# Designing a minibinder against an NAD(P)H-dependent oxidoreductase

The site on this NAD(P)H-dependent oxidoreductase poses a problem of mixed chemistry. Aromatic and aliphatic side chains lie among charged groups and glycine-containing loops, so a binder must cover nonpolar surface while accommodating polar neighbours.

Target sequence: MKTNCLIVYFSHIGEAYVGGDIKMLNVGNTHAAAVMMQSLLQCDMERIEPKIPYPINYKQMIDVAKQELQTDARPQIKGHLSDIKNYDTIILGYPNWWGTMPMIVETYLESNDFTNKTILPFCTNEGSGMGSSEKDLCRLCESSEIKAGLPIIGGQVYQAMPQIKAWLKRNNLL

Starting binder, 71 residues: QRRFNVSPEGRALIERLLAKVRKKHGGIPAAAKFDLAQAEDPVEAALENAKVLLPDDPELIESIQEYLDSQ

A model of the two together, with the target as the first chain:
């Protein structure tokens, strides 16, 4: 059985707080999780890219993220992402920034019609889980079915395949 | 990184913040852990973290502000 599924994610490339230390990531943890899911589902996948890149330096990046949250900003997305009308299910991935999804993910959610779509959120984090992001999804996408999200510890992303498989099976995608 | 010595009262306010953040957000966000650990004055960082993570808790925000104003 083939599911009309699209993976859409935002992933930061640069310094990240991982396992109690700052590390330079050339491949973001959310991207790694998205690739693992695509390998299982063999579905389409797109990355949300910011028009104005976030700083590489970790302190500068979290300060920009904090300001975006405090001002309820909608940072612009670089380029154009695919029309979602032909997909039934959107697997939405993002890091936990200050307790919820990055504001650029809210830009994506507001730029598309999610009426009658199923949204499966996953969130890379270092111990805070999904934060408020599931509540924010329900508020932003009132006409969608929001499934219980998958929190993935970023520092353990490559060991998360069992949790990913179980989550996808629970949601009838595997 | 240089830090202020934190009084028992200041420490209690930080612990109140962390408990409420864990309850609301399911854990302490990495940015908040970093911010509190790196701040010169952890109680000032706690105020800013409370405004971002617990904007619906004016009683805690006021308590932290009153402590800072009394220093």

The binder presents His25 from helix 1, Pro29 from the following loop, Ala30, Ala31, Phe34 and Asp35 from helix 2, and Val52 and Leu53 from helix 3. Each round changes the template, meaning the best design so far. All structures and outcomes here are computed predictions about the interface, not measurements.

## Round 1: Phe34Leu/Asp35Asn

Swapped into the template, Phe34Leu/Asp35Asn is predicted to impair binding severely. Phe34 rests against the target's Tyr17, Ile22, Tyr58, Lys59 and Ile62, while Asp35 forms salt bridges with target Lys59 and Lys66. Leucine offers less surface and asparagine no charge. Either could explain why the variant has no reliable placement.

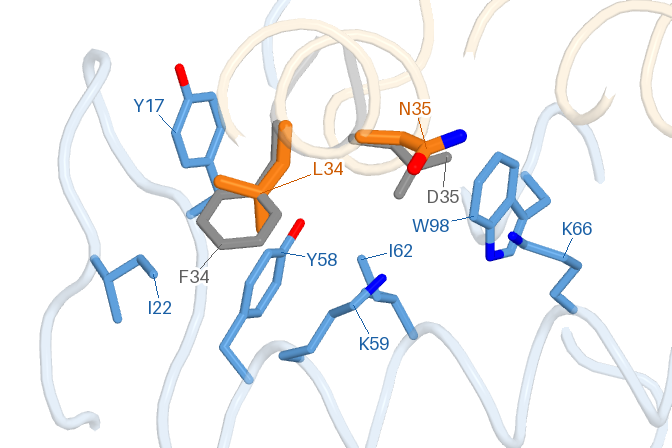
Phe34Leu/Asp35Asn laid onto the template's pose near target Tyr17, Tyr58, Lys59 and Lys66, with old side chains gray, new ones orange and target residues blue. Here and below, any dashes link polar atoms that lie close in one sampled model; the text goes by what most predictions agree on, which may be fewer bonds.

## Round 2: Lys24Phe/Asp35Tyr

Variant Lys24Phe/Asp35Tyr is predicted to be strongly affinity-lowering. Lys24, in helix 1, only grazes target Ser132, so it has little contact to lose. Tyrosine at 35 puts a bulky, neutral ring where a carboxylate meets the target's lysines, a plausible reason why no dependable complex emerges.

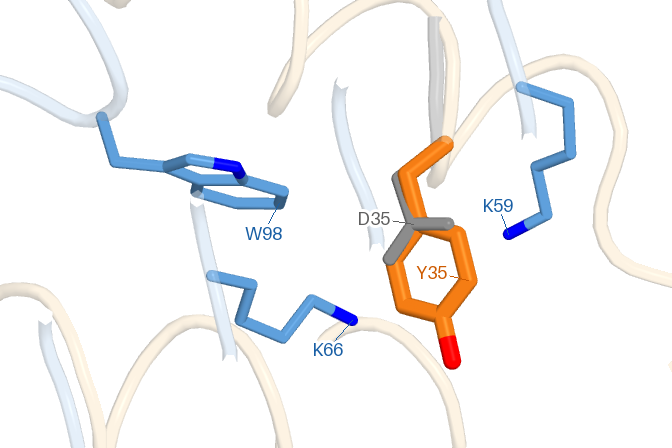
Asp35Tyr overlaid on the template's pose, with target Lys59, Lys66 and Trp98.

## Round 3: Gly27Ser/Ala31Val

Introduced into the binder, Gly27Ser/Ala31Val gives a badly compromised predicted affinity. Ala31 fits against target Ile62 and Trp98, and the loop residue Gly27 skims target Gly127 and Ser128. The variant's position is uncertain. Branched valine may crowd the space, or the loop may need glycine's flexibility.

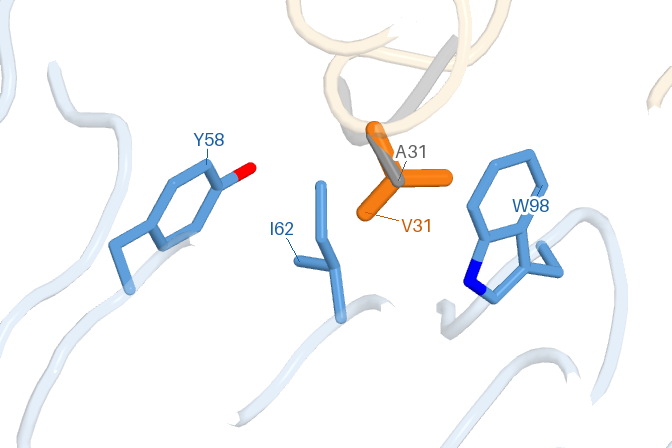
Ala31Val with target Tyr58, Ile62 and Trp98.

## Round 4: Ala30Leu/Asp35Val

The prediction for Ala30Leu/Asp35Val is a major setback. Ala30 lies against target Tyr17, where leucine may be too large, and valine at 35 cannot form salt bridges. Both changes add nonpolar surface, yet the binder finds no convincing position.

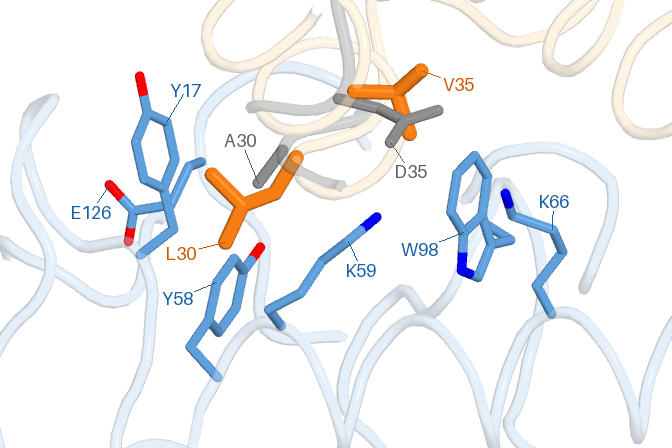
Ala30Leu/Asp35Val superimposed on the template's pose near target Tyr17, Lys59, Lys66 and Trp98.

## Round 5: Lys24Pro/Ala31Asp

The sequence containing Lys24Pro/Ala31Asp is expected to bind far more loosely, and its orientation is unresolved. Proline lacks the backbone NH that a helix uses for hydrogen bonding, so it may disturb helix 1. Aspartate brings a charge to the spot where Ala31 meets the target's nonpolar Ile62 and Trp98.

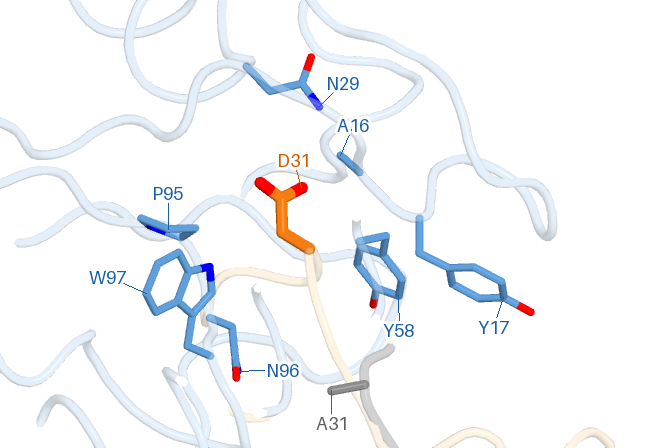
Ala31Asp laid onto the template's pose, with target Tyr17, Tyr58, Asn96 and Trp97.

## Round 6: Ile28Trp/Ala31Pro

Placed in the template, Ile28Trp/Ala31Pro sharply weakens predicted binding. The loop residue Ile28 makes only glancing contact with target Ser128, and tryptophan is much bulkier. Proline at 31 may reshape helix 2 beside target Ile62 and Trp98. With no trustworthy model of the complex, these remain conjectures.

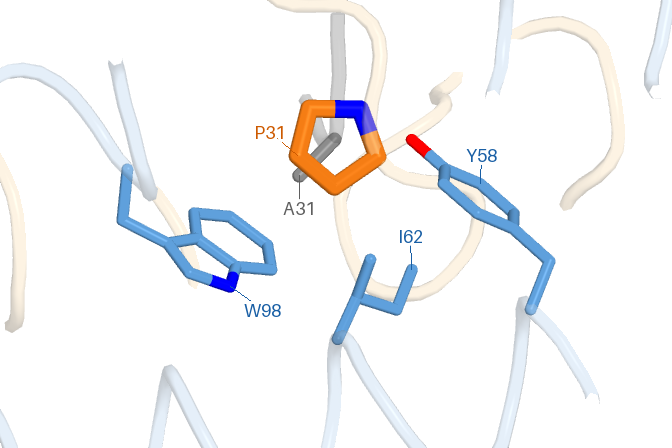
Ala31Pro overlaid on the template's pose, with target Tyr58, Ile62 and Trp98.

## Round 7: Ala30Ser/Ala32Arg

Variant Ala30Ser/Ala32Arg is computed to lower affinity greatly. Serine makes the contact with target Tyr17 more polar, and arginine adds length and charge where Ala32 of helix 2 just brushes target Trp98. These modest original contacts do not clearly explain why the binder fails to settle.

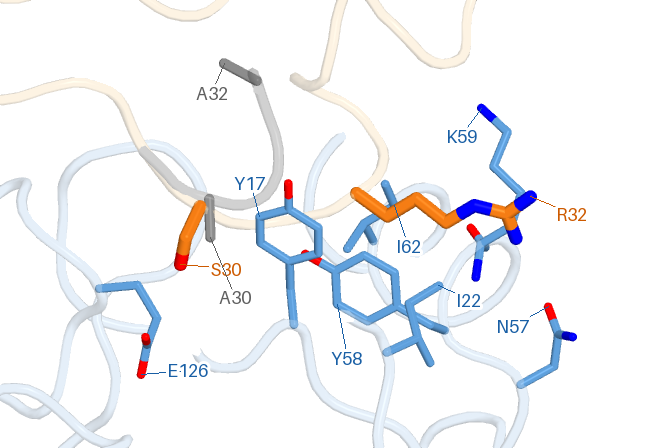
Ala30Ser/Ala32Arg superimposed on the template's pose near target Tyr17, Tyr58, Lys59 and Glu126.

## Round 8: Phe34Gln/Asp35Ser

With Phe34Gln/Asp35Ser in the binder, expected affinity is heavily compromised. Glutamine is a poor substitute for a ring lying among the target's tyrosines and isoleucines, and serine is short and uncharged. Nonpolar packing and charge pairing probably suffer together, and no clear binding mode remains.

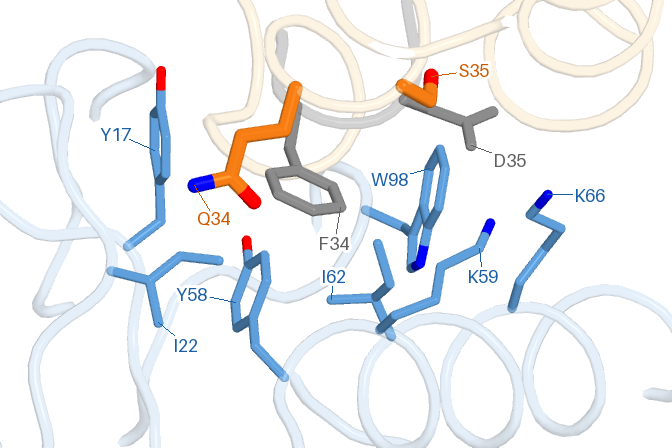
Phe34Gln/Asp35Ser laid onto the template's pose near target Tyr17, Ile22, Tyr58, Lys59 and Lys66.

## Round 9: Pro29Ala/Asp35Glu

In summary, Pro29Ala/Asp35Glu is a large predicted setback, with no credible docked arrangement. Glutamate keeps the charge that faces the target's lysines. Alanine, however, removes the ring that Pro29 sets against target Trp98, Gly99 and Ser128. A looser binder loop is a reasonable suspect, although the pair does not isolate it.

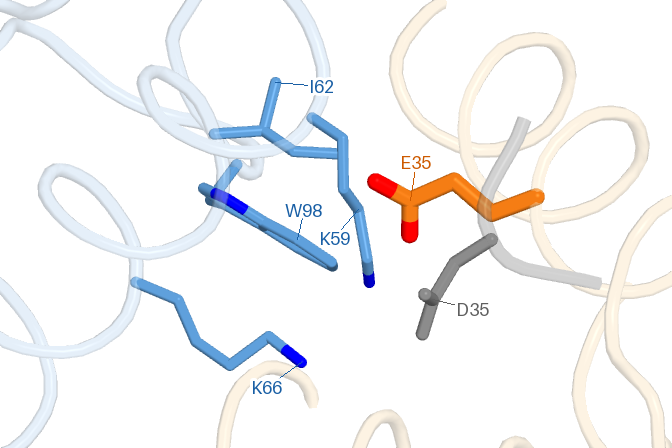
Asp35Glu overlaid on the template's pose, with target Lys59, Ile62, Lys66 and Trp98.

## Round 10: Lys24Ile/Ile28Gln

The sequence containing Lys24Ile/Ile28Gln is modelled as binding much more weakly, and it cannot be placed with confidence. The original residues scarcely reach target Ser132 and Ser128, so the contacts do not explain this result. The changes may instead affect the binder's own shape.

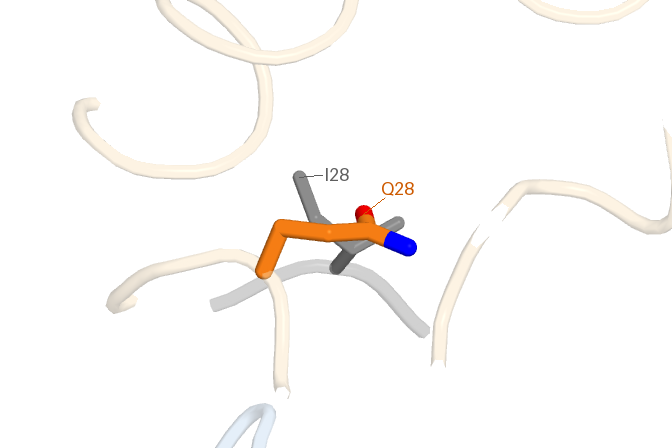
Ile28Gln superimposed on the template's pose, with no target residue near enough to draw.

## Round 11: His25Phe/Gln38Glu

Swapped into the template, His25Phe/Gln38Glu boosts predicted binding. His25 hydrogen-bonds to the target's Gly99 backbone and Ser132. Phenylalanine gives up those bonds but keeps the packing against Gly99 and adds target Gly131. Glycines leave their backbone exposed, which may suit a flat, nonpolar ring. The binder's Ala31 backbone also gains a hydrogen bond to target Tyr58.

Position 38, in helix 2, makes no lasting target contact before or after, though an indirect effect is possible. Both changes enter the template.

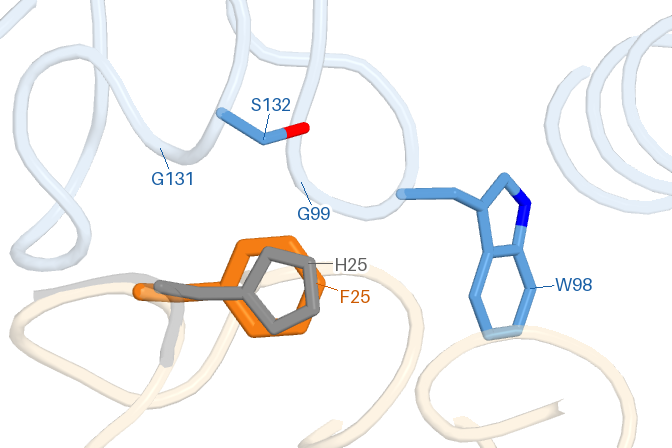
His25Phe with target Trp98, Gly99, Gly131 and Ser132.

## Round 12: Phe25Tyr/Gly27Arg

Variant Phe25Tyr/Gly27Arg is predicted to reduce affinity drastically, leaving the complex ill-defined. Tyrosine adds a hydroxyl to the ring lying against target Gly99 and Gly131. Arginine puts a long side chain where Gly27 passes target Gly127 and Ser128. Either addition may lack room.

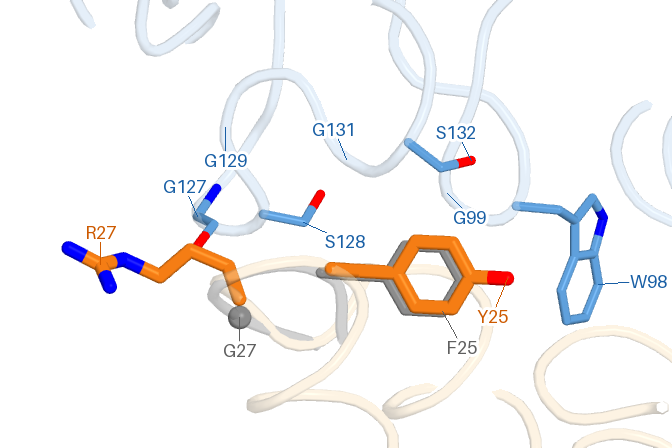
Phe25Tyr/Gly27Arg laid onto the template's pose near target Gly99, Gly127, Ser128 and Gly131.

## Round 13: Phe25Leu/Phe34Leu

Introduced into the binder, Phe25Leu/Phe34Leu gives a compromised predicted affinity. Leu25 still meets target Gly99 and Gly131, but Leu34 retains only target Tyr58, losing Tyr17, Ile22 and Lys59. The Ala31 hydrogen bond disappears, as does the contact between binder Pro29 and target Ser128. This pattern suggests that leucine cannot span the patch that Phe34 covers.

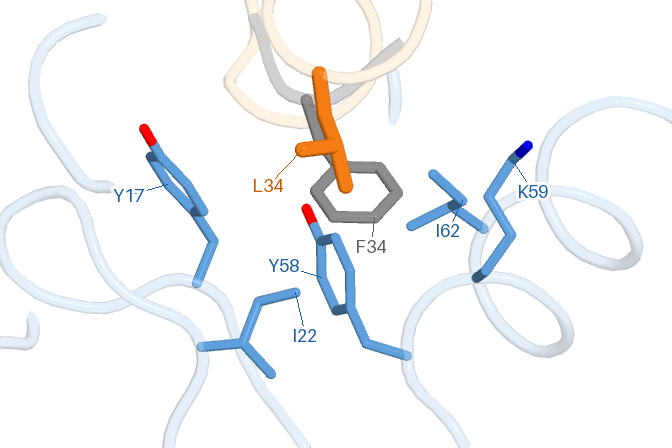
Phe34Leu with target Tyr17, Ile22, Tyr58, Lys59 and Ile62.

## Round 14: Ala30Lys/Asp35Ala

The computed result for Ala30Lys/Asp35Ala is a severe setback, without a well-defined pose. Lysine places a long, charged chain where Ala30 meets target Tyr17. Alanine relieves Asp35's proximity to the like-charged target Asp63, but gives up the salt bridges to Lys59 and Lys66, which may matter more.

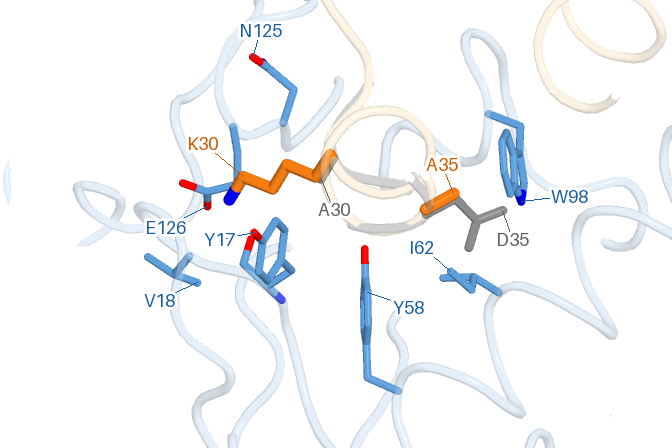
Ala30Lys/Asp35Ala overlaid on the template's pose near target Tyr17, Ile62, Trp98 and Glu126.

## Round 15: Ala32Phe/Phe34Ile

The sequence containing Ala32Phe/Phe34Ile is expected to bind more loosely. Phe32 now packs against target Trp98, while Ile34 keeps target Tyr17 and Tyr58 but loses Ile22 and Lys59.

Elsewhere, binder Glu48 gains a salt bridge to target Lys66, Phe25 reaches target Ser132, and Pro29 trades target Ser128 for Gly99. The Ala31 hydrogen bond and the contact between binder Val52 and Trp98 are lost. Apparently the new contacts do not repay the missing ones.

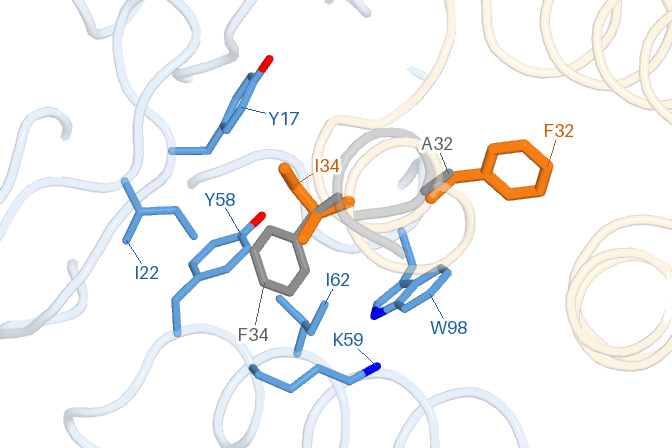
Ala32Phe/Phe34Ile with target Tyr17, Ile22, Tyr58, Lys59 and Trp98.

## Round 16: Ala32Pro/Leu53Thr

Placed in the template, Ala32Pro/Leu53Thr greatly impairs predicted binding, and no persuasive complex results. Leu53 leans on target Trp98, and the smaller, more polar threonine would probably cover that ring less well. Proline may also distort helix 2 beside the same tryptophan.

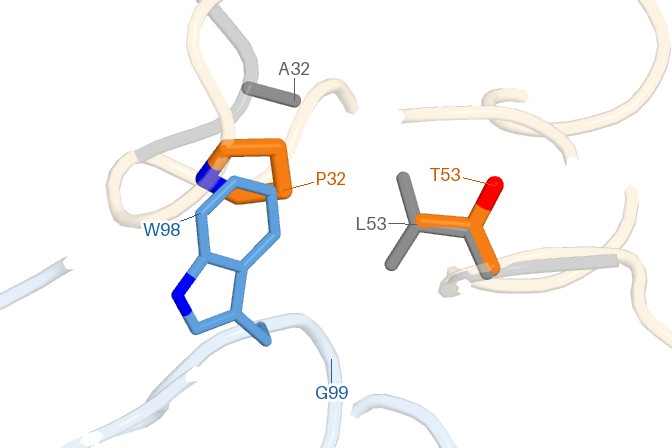
Ala32Pro/Leu53Thr superimposed on the template's pose, with target Trp98 and Gly99.

## Round 17: Phe25Pro/Pro29Ala

Variant Phe25Pro/Pro29Ala is modelled as strongly affinity-lowering, with its placement unresolved. It removes the aromatic ring from target Gly99 and Gly131, and the proline ring from target Trp98 and Ser128. Moving proline from the loop into helix 1 could also disturb both segments.

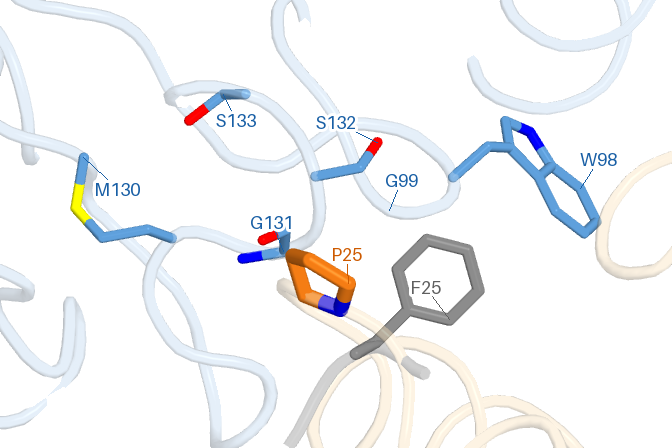
Phe25Pro laid onto the template's pose near target Trp98, Gly99, Gly131 and Ser132.

## Round 18: Lys33Arg/Asp35Glu

Introduced into the binder, Lys33Arg/Asp35Glu gives a greatly improved predicted affinity. Lys33, in helix 2, only skirts target Tyr17 and Glu126, whereas arginine hydrogen-bonds to the Glu126 backbone. Glu35 keeps the salt bridges and the Trp98 contact and adds packing against target Ile62, though it remains near Asp63. Binder Phe25 gains target Ser132, and Pro29 shifts from target Ser128 to Gly99.

Both changes preserve charge while extending reach, which may explain the gain, but neither can be credited alone. Asp35Glu also appears in round 9, on the earlier template, so that setback may reflect Pro29Ala or the different background. Both changes are kept.

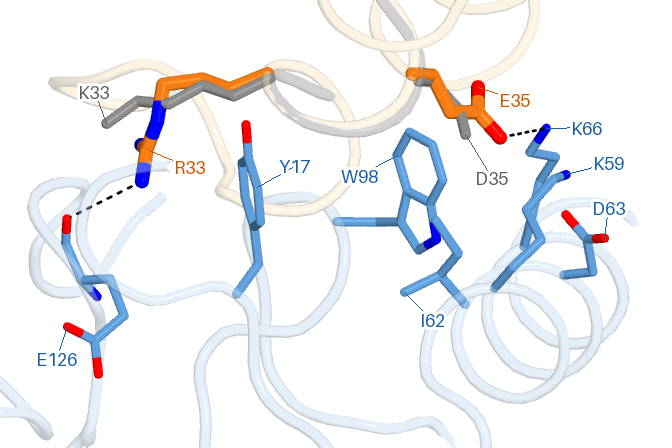
Lys33Arg/Asp35Glu with target Tyr17, Lys59, Ile62, Asp63, Lys66, Trp98 and Glu126.

## The final design

The best design overall carries His25Phe/Lys33Arg/Asp35Glu/Gln38Glu. Its interface is confidently modelled, and it is predicted to bind far better than the starting binder.

Final sequence: QRRFNVSPEGRALIERLLAKVRKKFGGIPAAARFELAEAEDPVEAALENAKVLLPDDPELIESIQEYLDSQ

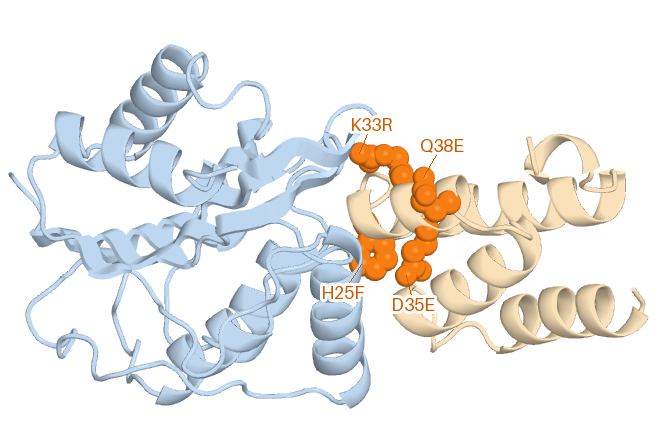
The final complex, with the target pale blue, the binder pale orange and side chains that differ from the start as orange spheres.

## What this target wants from a binder

The predictions favor nonpolar packing around the target's Trp98, supplied by binder Pro29, a small Ala31, Val52 and Leu53. They favor phenylalanine at 34, spanning target Tyr17, Ile22, Tyr58, Lys59 and Ile62, and phenylalanine at 25 against the target's glycines. The preferred polar partners are an acid at 35, facing target Lys59 and Lys66, and an arginine at 33, reaching the Glu126 backbone. Glutamate at 35 does best in that company.

Because every change comes paired with another, individual preferences are inferences. The predictions argue against neutralizing 35, shrinking 34, enlarging Gly27, Ala30 or Ala31, replacing Pro29 and adding prolines to the helices. Even lightly contacting residues such as Lys24 and Ile28 deserve caution.